Molecular recognition of a bacterial glyoxalase-family protein by a minibinder

The binder covered a largely hydrophobic surface of a bacterial glyoxalase/bleomycin resistance protein/dioxygenase, where strands were bordered by helices and loops.

Target sequence: MSRWKPHVAINVRNLEQSVKFYQNLFGVEPVRVRRGYAKFDVELPPLNFALNEHPYSEVGALNHLGLQVSSTEEVLAAKRRLQEAGLATFDDMNTTCCYALQDKIWVTDPNGIRWEVFVVLDQEDDRVPDKQKILVEQPAVACCTACEKHSPLANE

Starting binder sequence: SNFIEYFEKKLKKNPKLRKQAESLLETVKLIPGDMDDEEYEHMLIIKAMVILAAQAEKNGTLDKLFN

Predicted starting complex, target first:
Amino acid sequence: MSRWKPHVAINVRNLEQSVKFYQNLFGVEPVRVRRGYAKFDVELPPLNFALNEHPYSEVGALNHLGLQVSSTEEVLAAKRRLQEAGLATFDDMNTTCCYALQDKIWVTDPNGIRWEVFVVLDQEDDRVPDKQKILVEQPAVACCTACEKHSPLANE
Amino acid sequence: SNFIEYFEKKLKKNPKLRKQAESLLETVKLIPGDMDDEEYEHMLIIKAMVILAAQAEKNGTLDKLFN
Repeated sequence: MSRWKPHVAINVRNLEQSVKFYQNLFGVEPVRVRRGYAKFDVELPPLNFALNEHPYSEVGALNHLGLQVSSTEEVLAAKRRLQEAGLATFDDMNTTCCYALQDKIWVTDPNGIRWEVFVVLDQEDDRVPDKQKILVEQPAVACCTACEKHSPLANE
Repeated sequence: SNFIEYFEKKLKKNPKLRKQAESLLETVKLIPGDMDDEEYEHMLIIKAMVILAAQAEKNGTLDKLFN
């Protein structure tokens, strides 16, 4: 059993079409489907895979990458290893993202690709989001997209 | 599974795809601190999928990715 699980989030122009394609590719049904969003939990290879619908593909297909770990201690240990290697990290601890309470950090690799390292602490049933997302607003989706707004080096 | 077998064959037949996937894994090894051969190969397979899927999505050819 893997100590960690890769995470991939991609932007697609047609969610329904992509869900059908990835269901066939992975051989499993999505574990979560919302407006503009779908998530697969693949066992072999271990993979947390998310689709975010963007009718106009302004930023390209890759939304972000990540690694799902099993504890907050593993998130913090990864943070230490990344900082020891000279990479800047950004904390987003105890946050609600993708309809789940998470502890996470963000790091940008030398190629400009953003990675999240995260653990899921509590998954949504029918709960109210922590980030001022109220049921009467237009919550639609924006899960993984909304989580990536911070850059520690952007304030030049 | 069909996913693993498919991309294992793709990587075997396409050294440029493998090298491209390998170059994208430099940072990810730091996150777990260690990665055995099976974990590494799984990551290569996943990255190969991401590379091909991103190209297919950009070109509108997703249905042809898997023939």

Of the 67-residue binder's three helices, the first lay near target Leu25, Phe26 and Pro45, the second reached Leu67, Arg81 and Trp115, and the third ran from Trp4 across the strands to Arg13. Each round mutated the best design so far, called the parent. All structures and binding changes were computed, and none was checked by measurement.

Round 1. Versus the parent, the Asp34 to Ser variant was predicted to be a much weaker binder. This loop aspartate had only grazed target Arg3 and Trp4, yet the variant could not be docked reliably. Losing a negative charge near the arginine may have mattered.

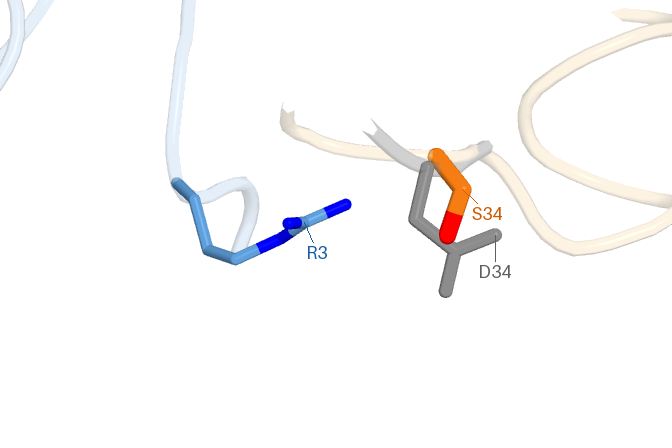
Asp34 to Ser, overlaid on the parent's pose near target Arg3, with the old side chain gray, the new one orange and target residues blue. Throughout, dashed lines are the polar contacts of just the one model drawn; the text follows the consensus of the predictions, so the two can differ.

Round 2. With Gly33 to Tyr included, the binder was expected to underperform the parent. The loop glycine had made marginal contact with target Arg81, and the variant's placement was uncertain. A bulky ring may have crowded the loop or restricted its backbone.

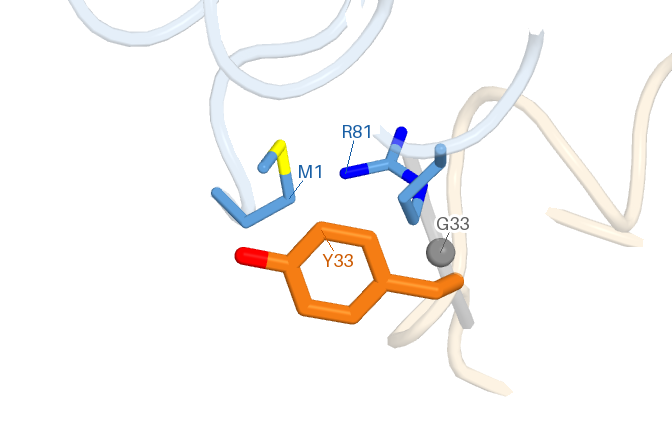
Gly33 to Tyr, with target Met1 and Arg81.

Round 3. The computed outcome of Phe66 to Leu was a less stable complex. Near the binder's C-terminus, the phenylalanine had rested on target Phe21 and Leu25. No dependable pose emerged, but the smaller leucine plausibly covered this hydrophobic patch less well.

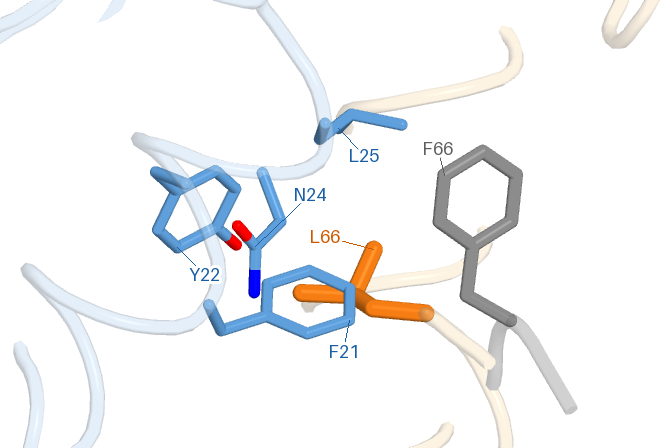
Phe66 to Leu, overlaid on the parent's pose beside target Phe21 and Leu25.

Round 4. The Ile4 to Lys variant bound the target worse in the prediction. In the first helix, isoleucine had lain against target Leu44 and Pro45. The variant's position was unresolved, although a charged side chain seemed a poor partner for these nonpolar residues.

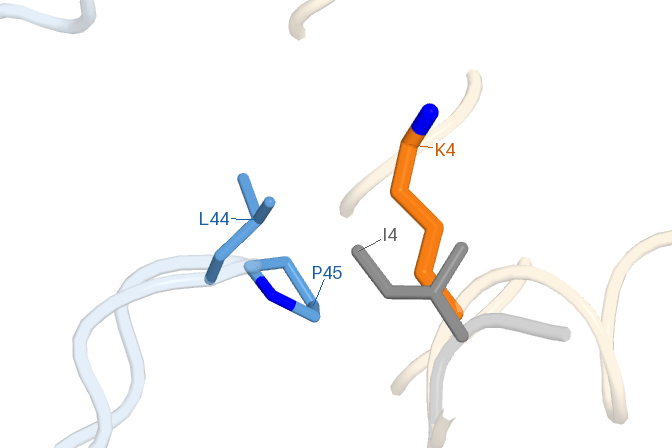
Ile4 to Lys, with target Leu44 and Pro45.

Round 5. The Glu39 to Leu variant was modelled as a weaker binder than the parent. This third-helix glutamate had leaned on target Trp4, and its replacement left the docking uncertain. Leucine might ordinarily suit a tryptophan, so the glutamate's charge or reach perhaps mattered more than hydrophobicity.

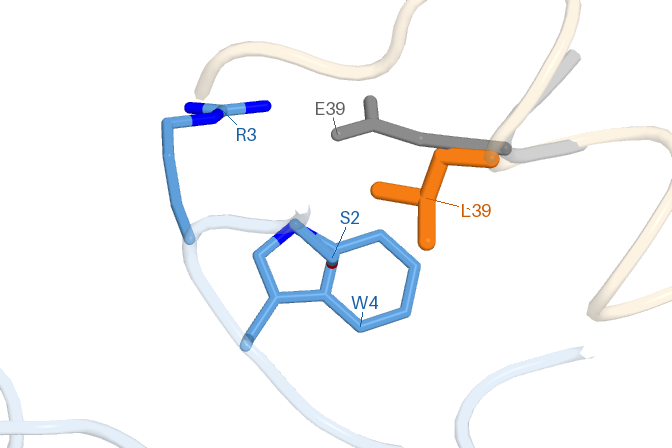
Glu39 to Leu, overlaid on the parent's pose near target Ser2, Arg3 and Trp4.

Round 6. Carrying Ser1 to Val, the binder was predicted to fall far short of the parent. The N-terminal serine had merely brushed target Leu44, and the variant had no trustworthy pose. So slight a contact did not explain the loss.

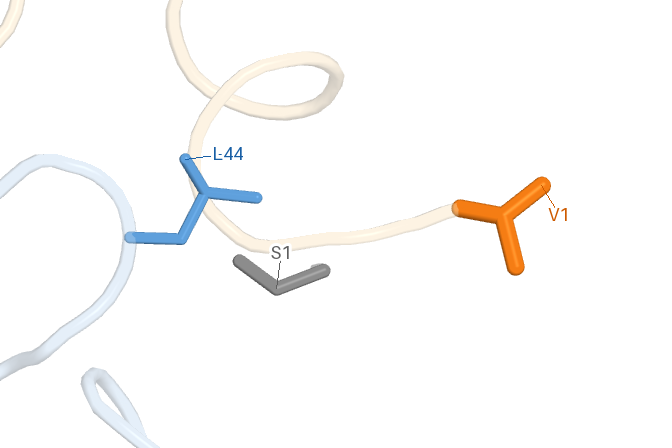
Ser1 to Val, overlaid on the parent's pose near target Leu44.

Round 7. Together, Ile4 to Thr and Glu39 to Asn greatly destabilized the modelled complex. Smaller polar residues replaced those that had met target Leu44 and Pro45, and Trp4, respectively. The variant could not be placed with confidence, and neither mutation could be blamed separately.

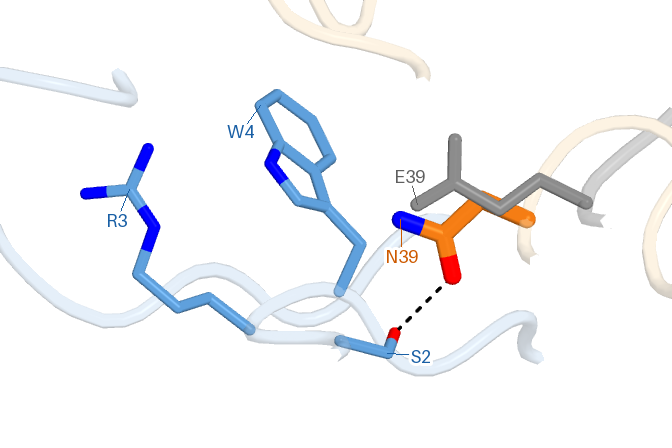
Glu39 to Asn, with target Ser2, Arg3 and Trp4.

Round 8. The variant combining Ile4 to Met and Glu57 to Ile was predicted to bind far worse. In the third helix, Glu57 had touched target Val12 and shared a backbone hydrogen bond with Arg13. Methionine kept position 4 nonpolar beside target Leu44 and Pro45, but no reliable pose resulted, and the two effects were inseparable.

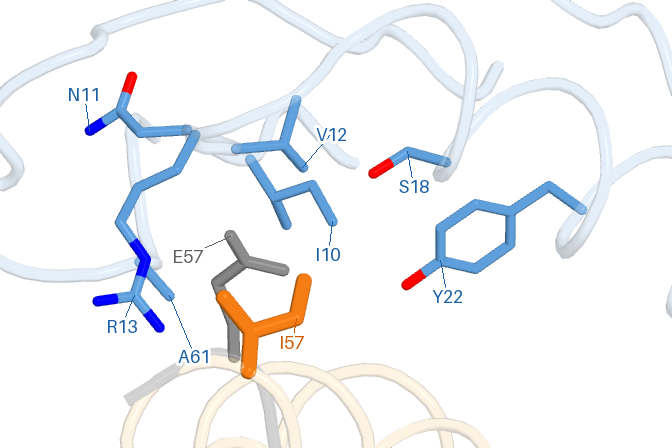
Glu57 to Ile, overlaid on the parent's pose near target Val12, Arg13 and Ser18.

Round 9. Against the parent, the Glu57 to Arg variant was computed to be much the weaker binder. Its docking was too uncertain to show whether the contacts with target Val12 and Arg13 survived. The mutation reversed the charge beside an arginine, probably removing a favorable interaction.

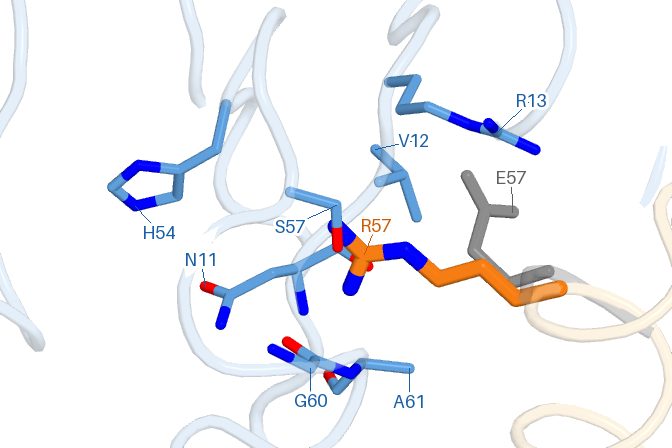
Glu57 to Arg, overlaid on the parent's pose near target Val12, Arg13 and His54.

Round 10. With Glu57 to Tyr, the binder was expected to trail the parent badly, and again lacked a credible pose. Aliphatic, basic and aromatic replacements had all accompanied large losses, suggesting that the site by target Val12 and Arg13 favored glutamate's shape and hydrogen-bonding carboxylate. The starting design remained the parent.

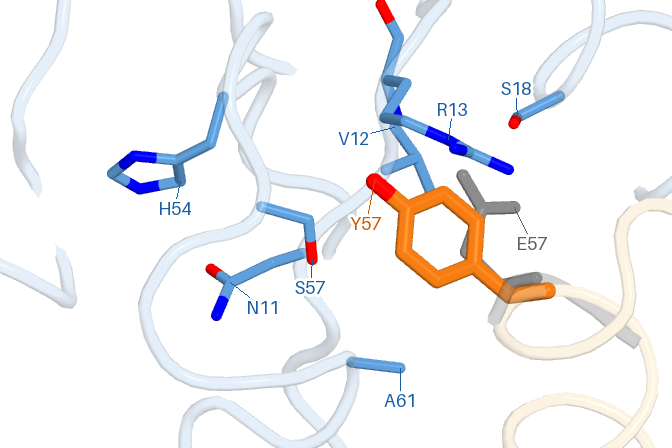
Glu57 to Tyr, overlaid on the parent's pose near target Val12, Arg13 and Ser18.

Round 11. The predicted outcome of Pro32 to Val was a far more stable complex. At the end of the second helix, valine kept proline's contact with target Trp4, while binder Thr27 gained target Trp115 and binder Leu30 gained Ala85. Removing proline's backbone constraint may have let the helix settle closer. This variant became the parent.

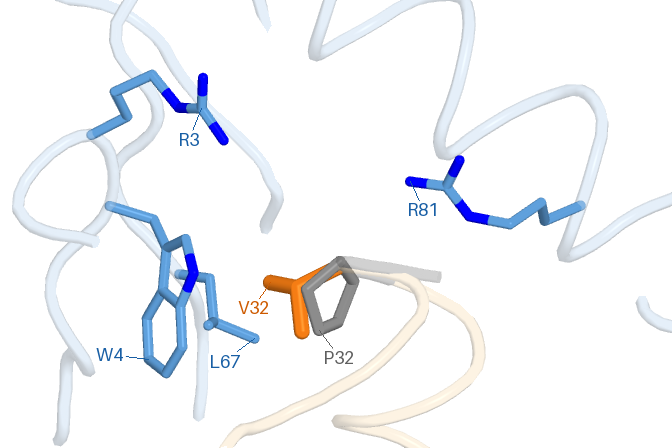
Pro32 to Val, with target Trp4, Leu67 and Arg81.

Round 12. The Phe3 to Trp variant bound the target better in the model. Both first-helix rings nestled against target Leu25, Phe26 and Pro45, but the larger indole presumably covered them more fully. Binder Glu39 also gained a salt bridge to target Arg3. The mutation was carried forward.

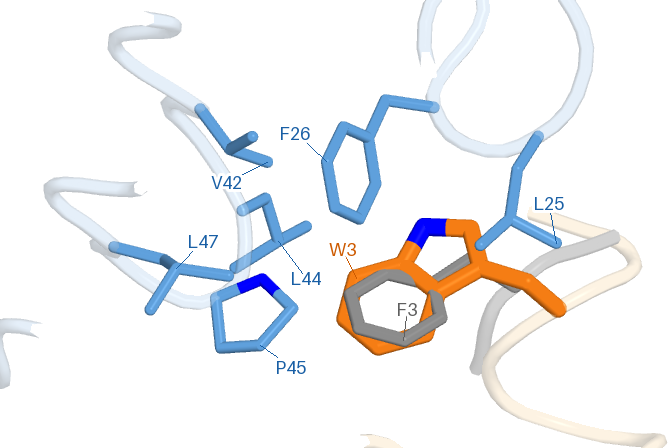
Phe3 to Trp, with target Leu25, Phe26 and Pro45.

Round 13. The variant with Val50 to Ala and Ala53 to Ser was predicted to be stronger than the parent. These third-helix positions still met target Val8 and Tyr22, respectively. Binder Ala54 gained target Ala61 and Leu62, while binder Ile46 lost Leu47, suggesting that the helix had shifted. Neither mutation was tested alone, and both were kept.

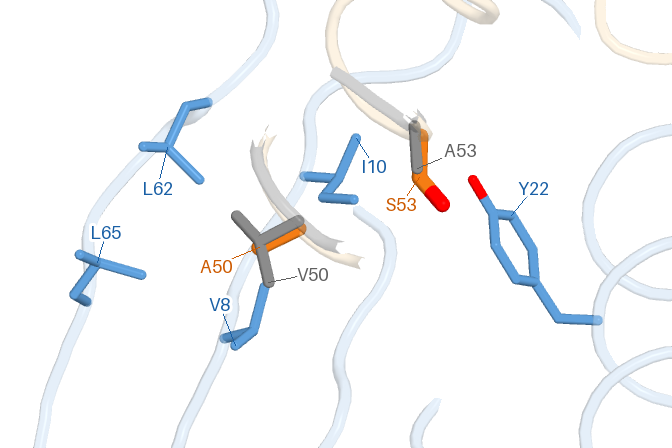
Val50 to Ala and Ala53 to Ser, with target Val8, Ile10 and Tyr22.

Round 14. With Thr27 to Gly included, the binder was expected to lag far behind the parent. Threonine had pressed against target Asp109 and Trp115, which glycine scarcely reached. Binder Leu24 traded target Trp115 for Ile113, and binder Leu30 lost Leu82 and its backbone hydrogen bond with Arg81. Despite new contacts with target Pro110 and Asn111, the second helix had apparently lost a support, and glycine may also have loosened it.

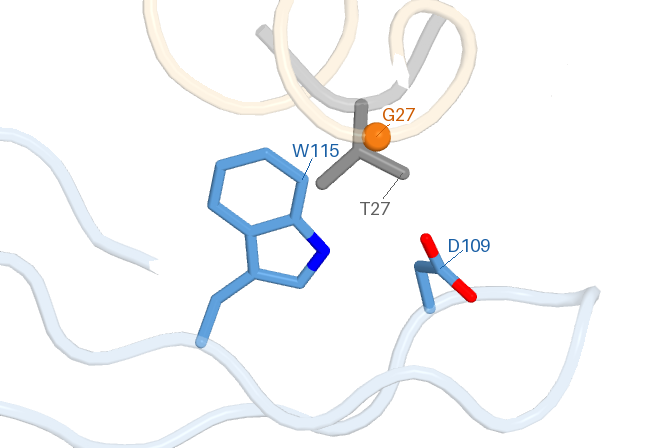
Thr27 to Gly, with target Asp109 and Trp115.

Round 15. Leu30 to Val left the computed stability of the complex about unchanged. This second-helix residue kept target Leu82 and the backbone hydrogen bond with Arg81, while exchanging contact with Ala85 for packing against Arg81. Either aliphatic side chain seemed adequate, and the parent kept leucine.

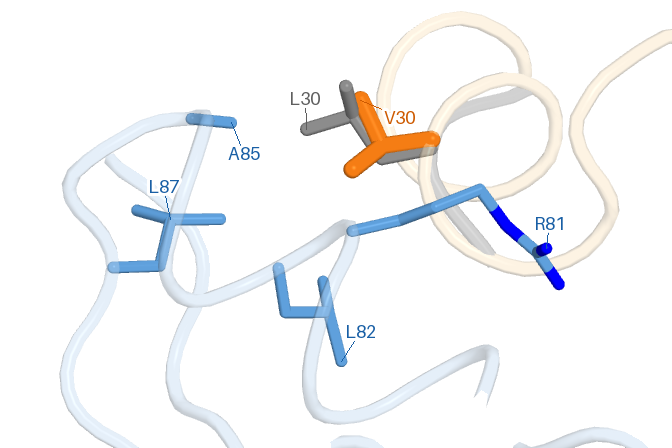
Leu30 to Val, with target Arg81, Leu82 and Ala85.

Round 16. The Trp3 to Ile variant was predicted to bind worse. Isoleucine still met target Leu25, Phe26 and Pro45, probably over a smaller area. Binder Ile4 and Met49 picked up target Leu44 and Leu47, respectively, but binder Ser23 lost its hydrogen bond to Asn111. Tryptophan was retained.

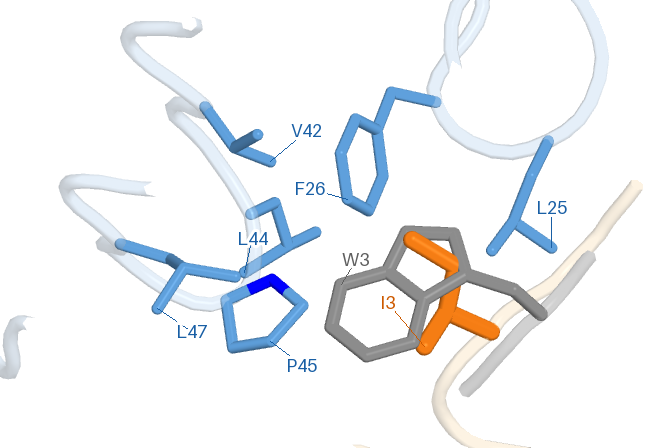
Trp3 to Ile, with target Leu25, Phe26 and Pro45.

Round 17. Versus the current parent, the Glu39 to Leu variant was modelled as a far weaker binder. Leucine only skimmed target Ser2 and Trp4, where glutamate had sat against the tryptophan. Binder Met35 also lost Trp4, although binder Lys58 gained target Gly60. As in round 5, leucine seemed a poor substitute along this edge, and it was not kept.

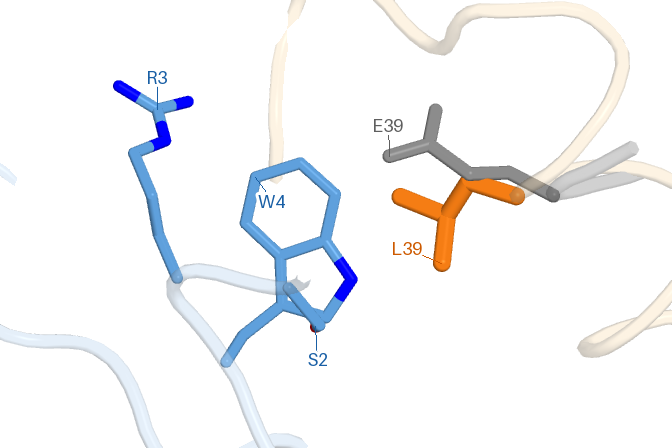
Glu39 to Leu, with target Ser2, Arg3 and Trp4.

The best design came from round 13 and carried Phe3 to Trp, Pro32 to Val, Val50 to Ala and Ala53 to Ser. It was predicted to bind far better than the starting design, with a confidently modelled interface.

Final binder sequence: SNWIEYFEKKLKKNPKLRKQAESLLETVKLIVGDMDDEEYEHMLIIKAMAILSAQAEKNGTLDKLFN

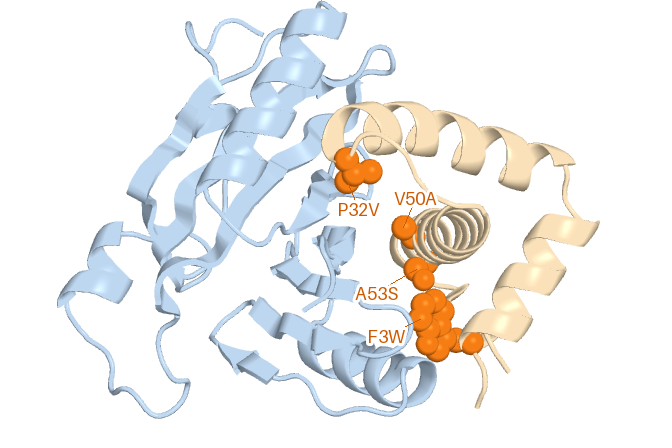
The final complex, with the target pale blue, the binder pale orange and the mutated side chains as orange spheres.

The predictions favored a large aromatic at binder position 3 against target Leu25, Phe26 and Pro45, with Ile4 beside it and Phe66 over target Phe21 and Leu25. Along the second helix, they favored Thr27 against target Trp115, leucine or valine at position 30 by Leu82, and valine at position 32 by Trp4 and Leu67. Binder Ile31, never varied, lay among target Leu67, Leu82, Trp115 and Val117.

The third helix did best with the small Ala50 and Ser53 as a pair, facing target Val8 and Tyr22. It also called for Glu39 against target Trp4 and for Glu57, which in the final model hydrogen-bonded to target Ser18 and Tyr22. The predictions disfavored replacing either glutamate or Asp34, shrinking residues 3, 27 or 66, and placing valine at position 1, lysine at 4 or tyrosine at 33.